# Fitting a nanobody to an SRPBCC domain protein

The target, an SRPBCC domain-containing protein from Actinomycetes: MDSLGQTPTDTTGLTRDAGWEIGVRSTVPYPAAVVWELLTSTDGLALWLGTPVDGALPTDRGEGFVLDGGASGEIRSYHPGYRIRLTLQDAGGPDSTIQLTLDDRDDRTGIGFHQERLPDAAARDRQRTHWKHVTDQIATALDTTTSAD

The starting binder, a 126-residue nanobody: QVQLQESGGGLVQAGGSLTLSCAVSGLTSRLVQMGWFRQAPGKEREFVAAIGLLFGVTYYTDSVKGRFTISRDNAKNTVFLQMNSLKPEDTAVYYCAAPNPKYAYLYDRDEAYDYWGQGTQVTVSS

Backbone model:
């Protein structure tokens, strides 16, 4: 499923157990280890999640974290090089579950962001646009850093 | 191929400091990470620290956190391990290593590392 665009049906992304959800995927011409290093660095976290007040994202299931600005969350699973699944709660907003997945294809990597428990189709559409923007920023950061070397 | 050469080892009193260096030569443009491992007499080789070469993300084993600092100078193709507050249990042969890029996220697993230096002895006297 290429999730770069909105589907024509109103029920796309609805599941019985997770509420509204959205996935966005992009492929970058970099190995998974390089992409993982970016996405778990301070600068990379700022692109897709936020800046942890402790300087780094915790890596064990059940550990909590707080981001600059007051958002907070909990690690639900952490598999280096493959997947991070976490909850995220903004001040005053509903809980959300975010999953980052890397699909290792040797010299290229598929990057997937999946978000669940969105309240409605409009929220899903806003998050689709958000994750498309995030994946573009990640690609730019990778190009900028590896080209400077 | 990649070649790794450690230096900076020696004898130091407990509480002292040493800086280890790892000079990297060969096809370095394919390197994404460097690690330090150590092996004490009669023990298995264990992970000490690692650093990502593109974004600088660092990793440490628990027993060295706050005492050891890994760093890099990409212009000189050199990785450093600054070891402070040394203890007798830090006595070991220290190896620098580089992983196969495909497995670099397994930063603390020695089987992920394809290239190894010859090792440098660090001895901490009490």
């Amino acid at each position: 499923m290429d999730s770069l665009g909105q589907t024509p049906t109103d029920t796309t992304g609805l599941t019985r157990d997770a509420g509204w959800e959205i996935g966005v995927r992009s492929t970058v011409p970099y190995p998974a280890a390089v992409v993982w290093e970016l996405l778990t660095s301070t600068d990379g976290l700022a692109l897709w999640l936020g800046t942890p007040v402790d300087g780094a994202l915790p890596t064990d299931r059940g550990e909590g974290f707080v981001l600059d600005g007051g958002a907070s969350g909990e690690i639900r699973s952490y598999h280096p090089g493959y997947r991070i699944r976490l909850t995220l709660q903004d001040a005053g907003g509903p809980d959300s579950t975010i999953q980052l997945t890397l699909d290792d294809r040797d010299d290229r990597t598929g990057i997937g962001f999946h978000q669940e428990r969105l309240p409605d189709a409009a929220a899903r559409d806003r998050q689709r646009t958000h994750w498309k923007h995030v994946t573009d920023q990640i690609a730019t950061a990778l190009d900028t850093t590896t080209s400077a070397d | 191929q990649v070649q790794l050469q450690e230096s900076g080892g020696g004898l130091v009193q407990a509480g002292g400091s040493l800086t280890l260096s790892c000079a990297v030569s060969g096809l370095t443009s394919r390197l994404v990470q460097m690690g330090w491992f150590r092996q004490a007499p009669g023990k298995e080789r264990e992970f000490v620290a690692a650093i990502g070469l593109l974004f600088g993300v660092t990793y440490y084993t628990d027993s060295v956190k706050g005492r050891f600092t890994i760093s890099r100078d990409n212009a000189k193709n050199t990785v450093f391990l600054q070891m402070n507050s040394l203890k007798p249990e830090d006595t070991a042969v220290y190896y620098c290593a580089a992983p196969n890029p495909k497995y670099a996220y397994l930063y603390d697993r020695d089987e992920a590392y394809d290239y190894w230096g010859q090792g440098t002895q660090v001895t901490v006297s009490s």

The target site includes helical residues Ala33, Val34, Trp36, Glu37, Leu38, Ala141, Leu142, Thr145 and Thr146, loop residues Tyr30, Ser41, Pro80 and Gly81, and strand residue Asp104. All structures and outcomes here are computed predictions, and no binding has been measured. Numbering is sequential along each chain, with no antibody scheme, and substitutions are always in the binder.

## The CDR1 and CDR2 loops

The first candidate combines V32I in CDR1 with L53P in CDR2. The starting binder cannot be placed reliably on the target, so neither original residue has known partners. Would it bind better or worse after these substitutions? Worse, by prediction. Its placement stays uncertain, so contacts cannot explain why.

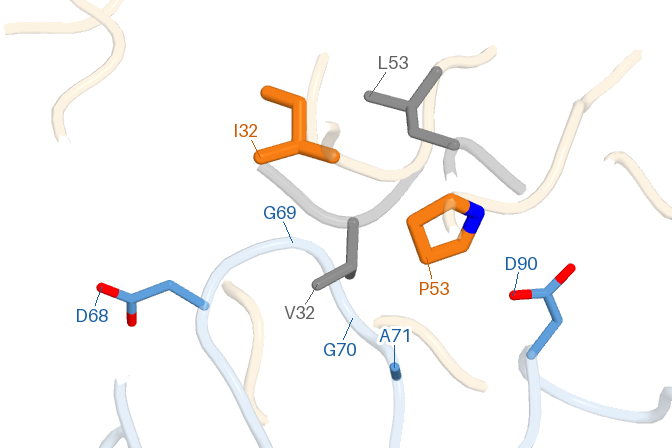
L53P and V32I near target Asp68 and Asp90, with the old binder overlaid on the new pose, old side chains gray, new ones orange and target residues blue. Throughout, dashed lines are the polar contacts of just the one model drawn; only those that persist from model to model count as bonds in the text.

How should L54F, at another CDR2 position without known partners, rank against the starting binder? Above it in predicted binding, and it becomes the working design. The binder now settles with its Phe54 against target Val34 and Thr146, suggesting that the larger ring anchors it across both helices.

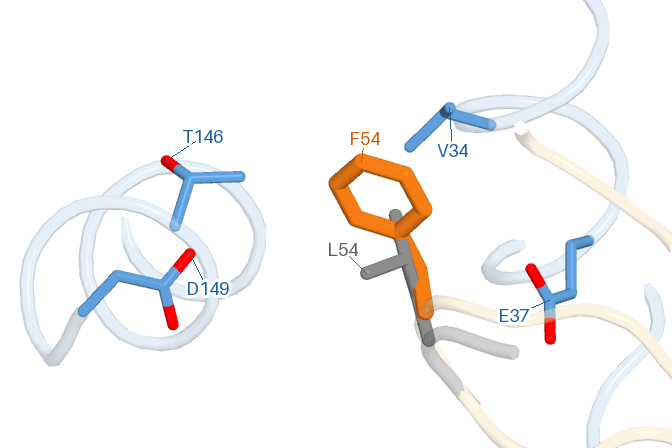
L54F beside target Val34, Glu37 and Thr146.

## The three loops around target Glu37 and Pro80

Binder Gly56 makes a backbone hydrogen bond to target Glu37, while Tyr105 in CDR3 rests on target Pro80 and Gly81. Would G56N with Y105A make the binder better? Probably, yes: the predicted gain is large, and both are carried forward. Asn56 keeps the bond, and Ala105 meets target Trp36 and Pro80. Binder Val32 also reaches target Ala33, and binder Arg30 forms a salt bridge with target Asp149. The small alanine may allow closer seating, though neither substitution is tested alone.

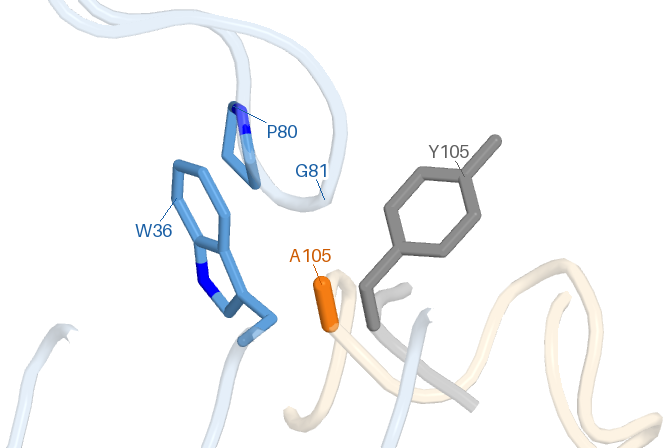
Y105A beside target Trp36, Pro80 and Gly81.

In CDR2, Leu53 only grazes target Glu37, whereas Val57 bonds to it through the backbone and lies against it and target Ser41. What should L53G with V57R do to binding strength? Probably weaken it greatly, as the binder loses its defined placement. Glycine may loosen the loop, or arginine may crowd the site.

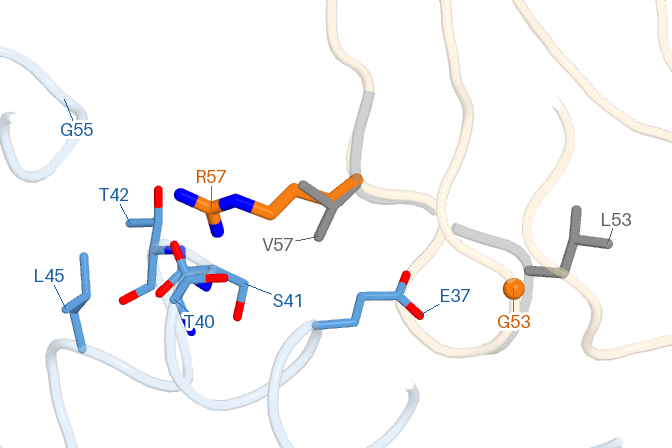
V57R and L53G overlaid on the earlier pose, near target Glu37 and Ser41.

Binder Arg30 pairs with target Asp149, and the backbone of binder Asn56 bonds to target Glu37. Is R30Q with N56M positive, negative or null for affinity? Strongly negative, by prediction, with no dependable docking. Losing the charge could be responsible, as could replacing asparagine, which often suits tight turns.

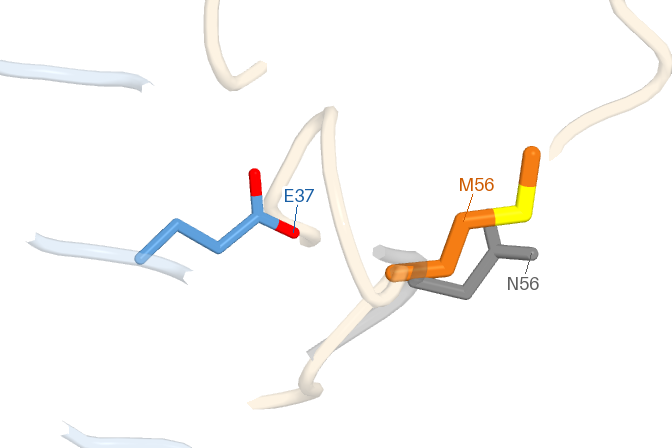
N56M overlaid on the earlier pose, near target Glu37.

Val32 in CDR1 sits against target Ala33. Would the binder bind better or worse after V32M? Much worse, as modelled. Met32 meets target Pro31 and Val34 instead, and binder Lys102 loses its salt bridge to target Asp106. The longer side chain probably nudges the loops out of position.

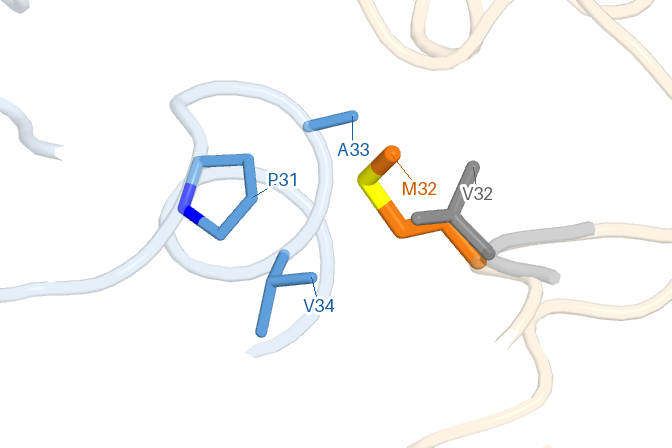
V32M beside target Pro31, Ala33 and Val34.

Gly52 in CDR2 brushes target Glu37, and Leu106 in CDR3 leans on target Pro80. How should G52Y with L106F rank against the working design? Far below it in the prediction, without a settled position on the target. There may be no room for tyrosine at 52, but the two effects cannot be separated.

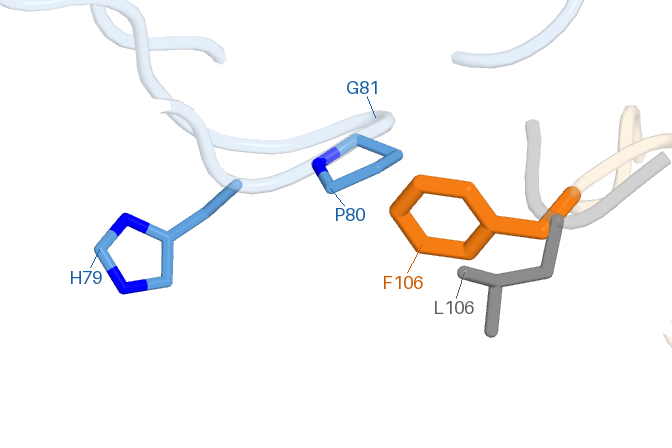
L106F overlaid on the earlier pose, near target His79, Pro80 and Gly81.

Phe55 in CDR2 nestles among target Glu37, Leu38, Leu142 and Thr145, with a backbone bond to Glu37. Would F55N improve the binder? Probably not; predicted binding is far worse, and the placement becomes uncertain. Small, polar asparagine is presumably a poor partner for the target's leucines.

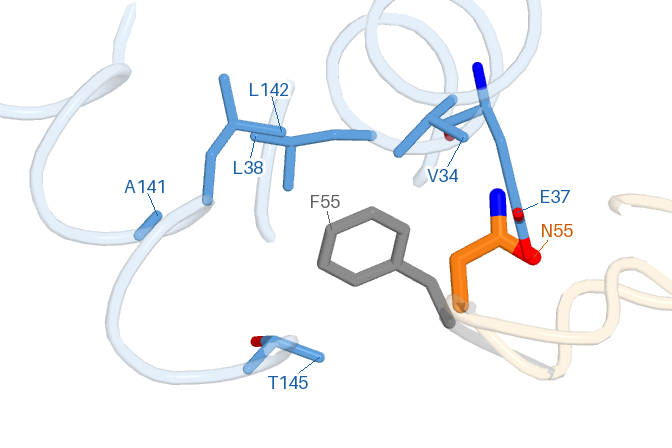
F55N overlaid on the earlier pose, near target Leu38, Leu142 and Thr145.

Binder Phe54 covers target Val34 and bonds through its backbone to Glu37, while Lys102 in CDR3 forms salt bridges with target Asp104 and Asp106. What would F54M with K102H do to binding? It is expected to weaken sharply. Met54 keeps those contacts, but His102 only skims Asp106, and binder Val32 leaves target Ala33. The lost charge pairing, the lost ring or both may matter.

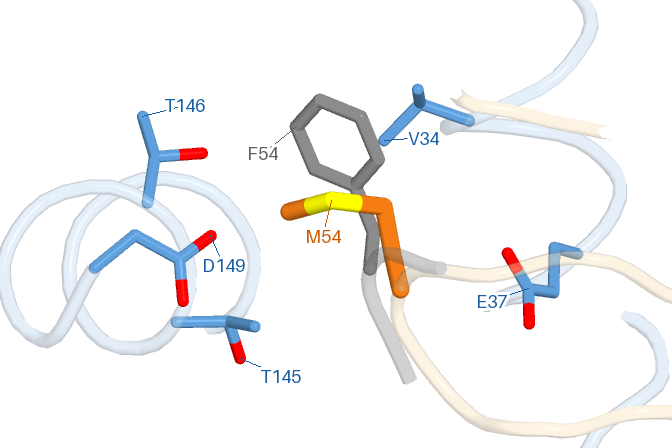
F54M beside target Val34, Glu37 and Thr146.

In CDR3, Pro101 lightly contacts target Ala33, and Leu106 rests on target Pro80. Is P101L with L106A positive, negative or null for affinity? Very negative, as computed. The binder shifts, with Leu101 just reaching target Asp106 and Ala106 meeting target Tyr82. Binder Tyr107 and Asp108 take over Pro80, but contacts with target Ala33, Leu142 and Asp104 are lost, and binder Asp62 approaches the like-charged target Asp60. The original pair may help hold the loop in register.

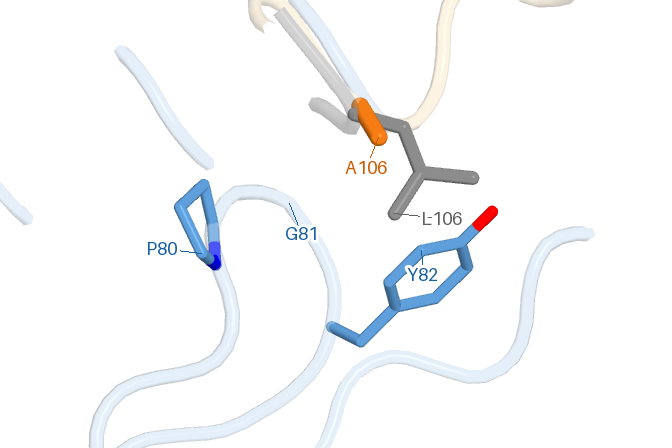
L106A near target Pro80 and Tyr82, with the old binder overlaid on the new pose.

Binder Val57 touches target Glu37 and Ser41, besides its backbone bond to Glu37. Would binding be better or worse after V57A? Far worse, the prediction suggests, and no reliable placement remains. Alanine offers the same backbone, so valine's bulk or its preference for an extended chain probably matters.

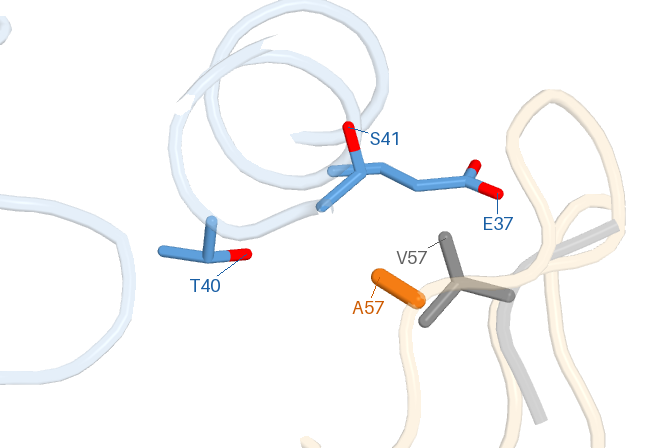
V57A beside target Glu37, Thr40 and Ser41.

## The target's Pro80 loop and helical face

Gln33 in CDR1 has no consistent target partner, and binder Leu106 contacts target Pro80. Would Q33M with L106Y make a better binder? Probably, yes; predicted binding improves, and both join the working design. Met33 also lacks a steady partner, and Tyr106 stays on Pro80. Binder Phe54 gains target Tyr30 and Thr145, although binder Arg30 loses its salt bridge. Aromatic rings stack well on proline, which may explain the gain, but Met33 could contribute indirectly.

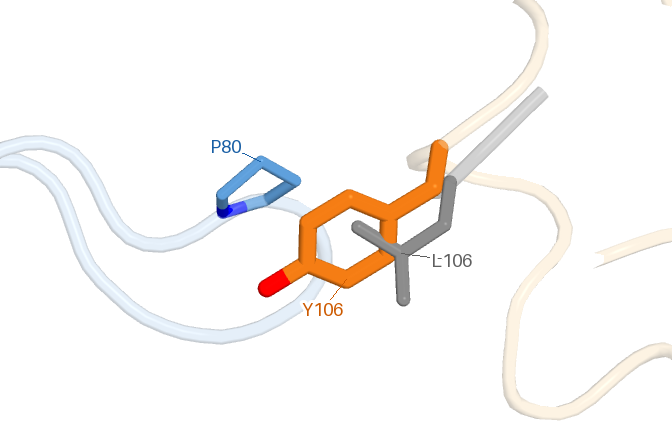
L106Y beside target Pro80.

With binder Tyr106 lying on target Pro80, what should Y106T do to binding strength? Reduce it greatly, by prediction. Thr106 still reaches Pro80, but binder Phe54 loses target Tyr30 and Thr145. The tyrosine seems to support the fit of CDR2 as well as its own loop.

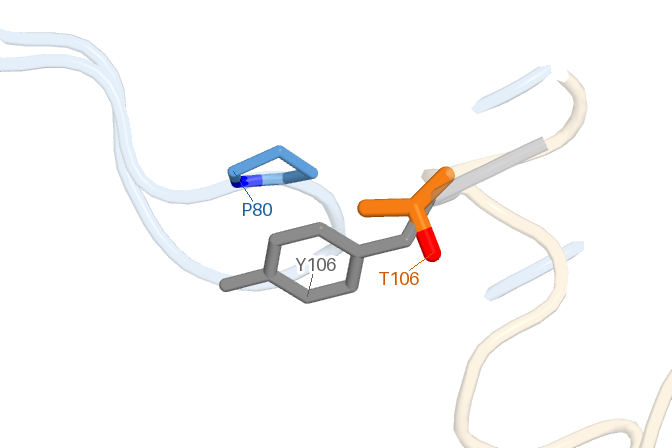
Y106T beside target Pro80.

Binder Phe54 now spans target Tyr30, Val34, Thr145 and Thr146, and binder Ala105 meets target Trp36 and Pro80. Where should a candidate with F54S and A105Y rank? Far below the working design in modelled binding. Ser54 keeps only the backbone bond to target Glu37, while Tyr105 trades Trp36 for target Ala33 and Gly81. Uncovering the helical face and crowding CDR3 are both plausible costs.

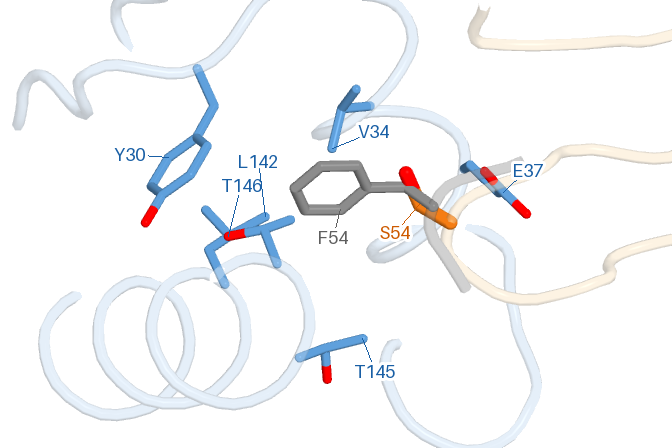
F54S beside target Tyr30, Val34, Thr145 and Thr146.

Binder Phe55 lies against target Glu37, Leu38, Leu142 and Thr145. Is F55M positive, negative or null for predicted affinity? Negative, most likely. Met55 retains Glu37 and Leu38 but misses the other helix, and binder Phe54 loses target Tyr30. A flexible hydrophobic chain appears to replace the ring only partly.

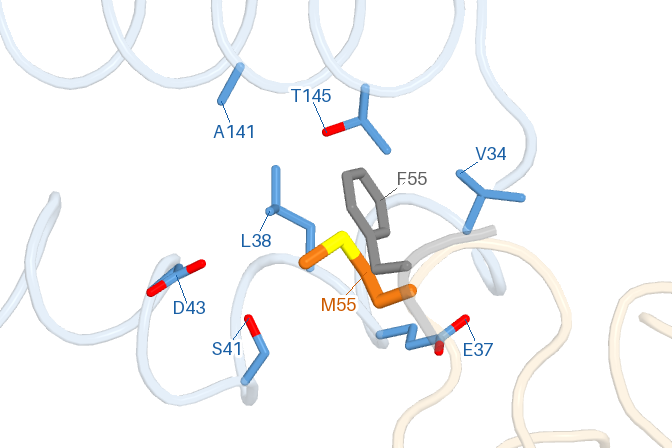
F55M beside target Glu37, Leu38 and Thr145.

Binder Phe54 bridges the target helices, and binder Tyr106 covers target Pro80. Would binding be better or worse after F54M with Y106H? Much worse, as predicted. Met54 keeps target Val34, Glu37 and Thr146 but loses Tyr30 and Thr145, while His106 moves to target Tyr82 and hydrogen bonds with it. Contacts with target Ala33, Trp36 and Leu142 also disappear, suggesting that the pair unsettles the whole interface.

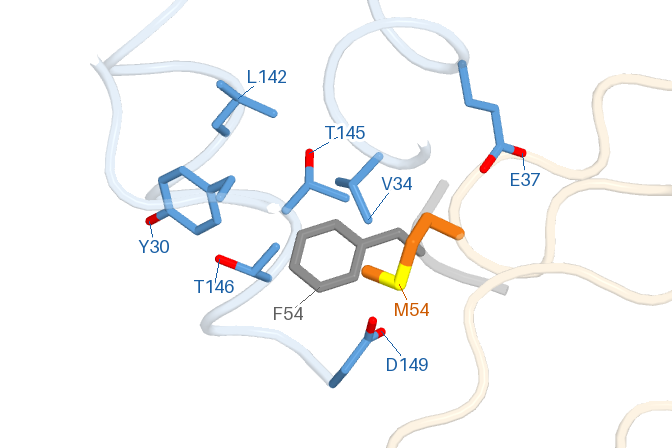
F54M beside target Tyr30, Val34 and Thr146.

Would F55W, enlarging the ring that meets target Glu37, Leu38, Leu142 and Thr145, make the binder better? Probably not; it looks worse in the prediction. Trp55 adds a hydrogen bond to the backbone of target Val34 and exchanges Thr145 for Ala141, but binder Phe54 loses its backbone bond to Glu37. The extra bulk may displace the loop.

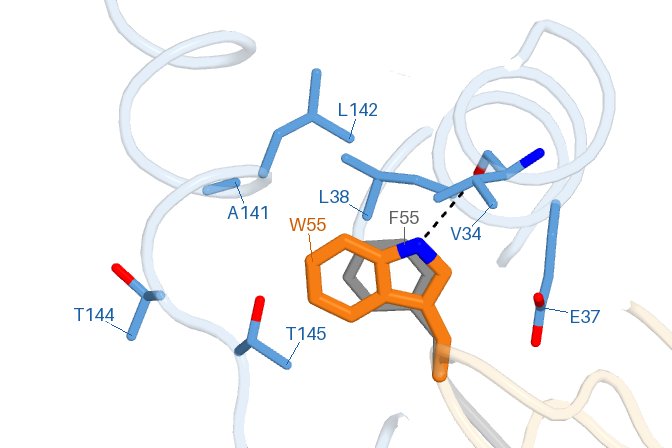
F55W beside target Val34, Glu37, Ala141 and Leu142.

## The whole interface

The best design carries Q33M, L54F, G56N, Y105A and L106Y. It has a confidently modelled interface and is predicted to bind far better than the start.

Its sequence: QVQLQESGGGLVQAGGSLTLSCAVSGLTSRLVMMGWFRQAPGKEREFVAAIGLFFNVTYYTDSVKGRFTISRDNAKNTVFLQMNSLKPEDTAVYYCAAPNPKYAAYYDRDEAYDYWGQGTQVTVSS

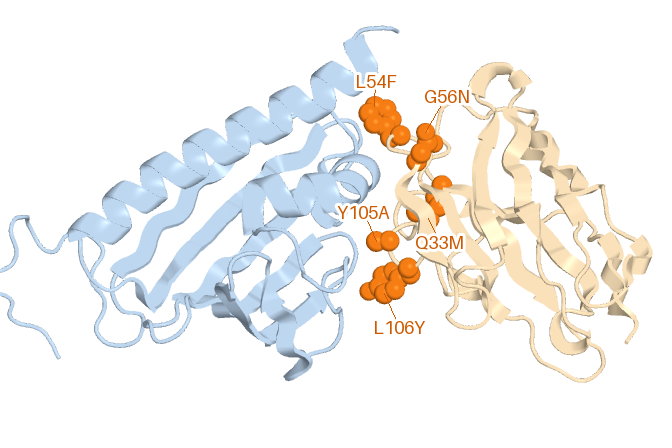
The final complex, with the target pale blue, the binder pale orange and side chains that differ from the start as orange spheres.

What does this target want from a binder? The predictions favor a CDR2 whose backbone, from 54 through 57, hydrogen bonds to target Glu37. Phenylalanines at 54 and 55 cover the neighboring helices, and valine is preferred to alanine at 57. In CDR3, they favor small Ala105 against target Trp36 and Pro80, with aromatic Tyr106 on that proline, though Ala105 shares its credit with Asn56. In CDR1, compact Val32 suits target Ala33.

They argue against small polar residues at binder positions 54, 55 and 106, and against extra bulk at 32 or 55. Both candidates that remove a positive charge, at binder Arg30 or Lys102, fare badly, but each carries a second substitution, and neither residue is among the final design's main contacts. Above all, the predictions favor side chains that preserve the fit of CDR2 around target Glu37.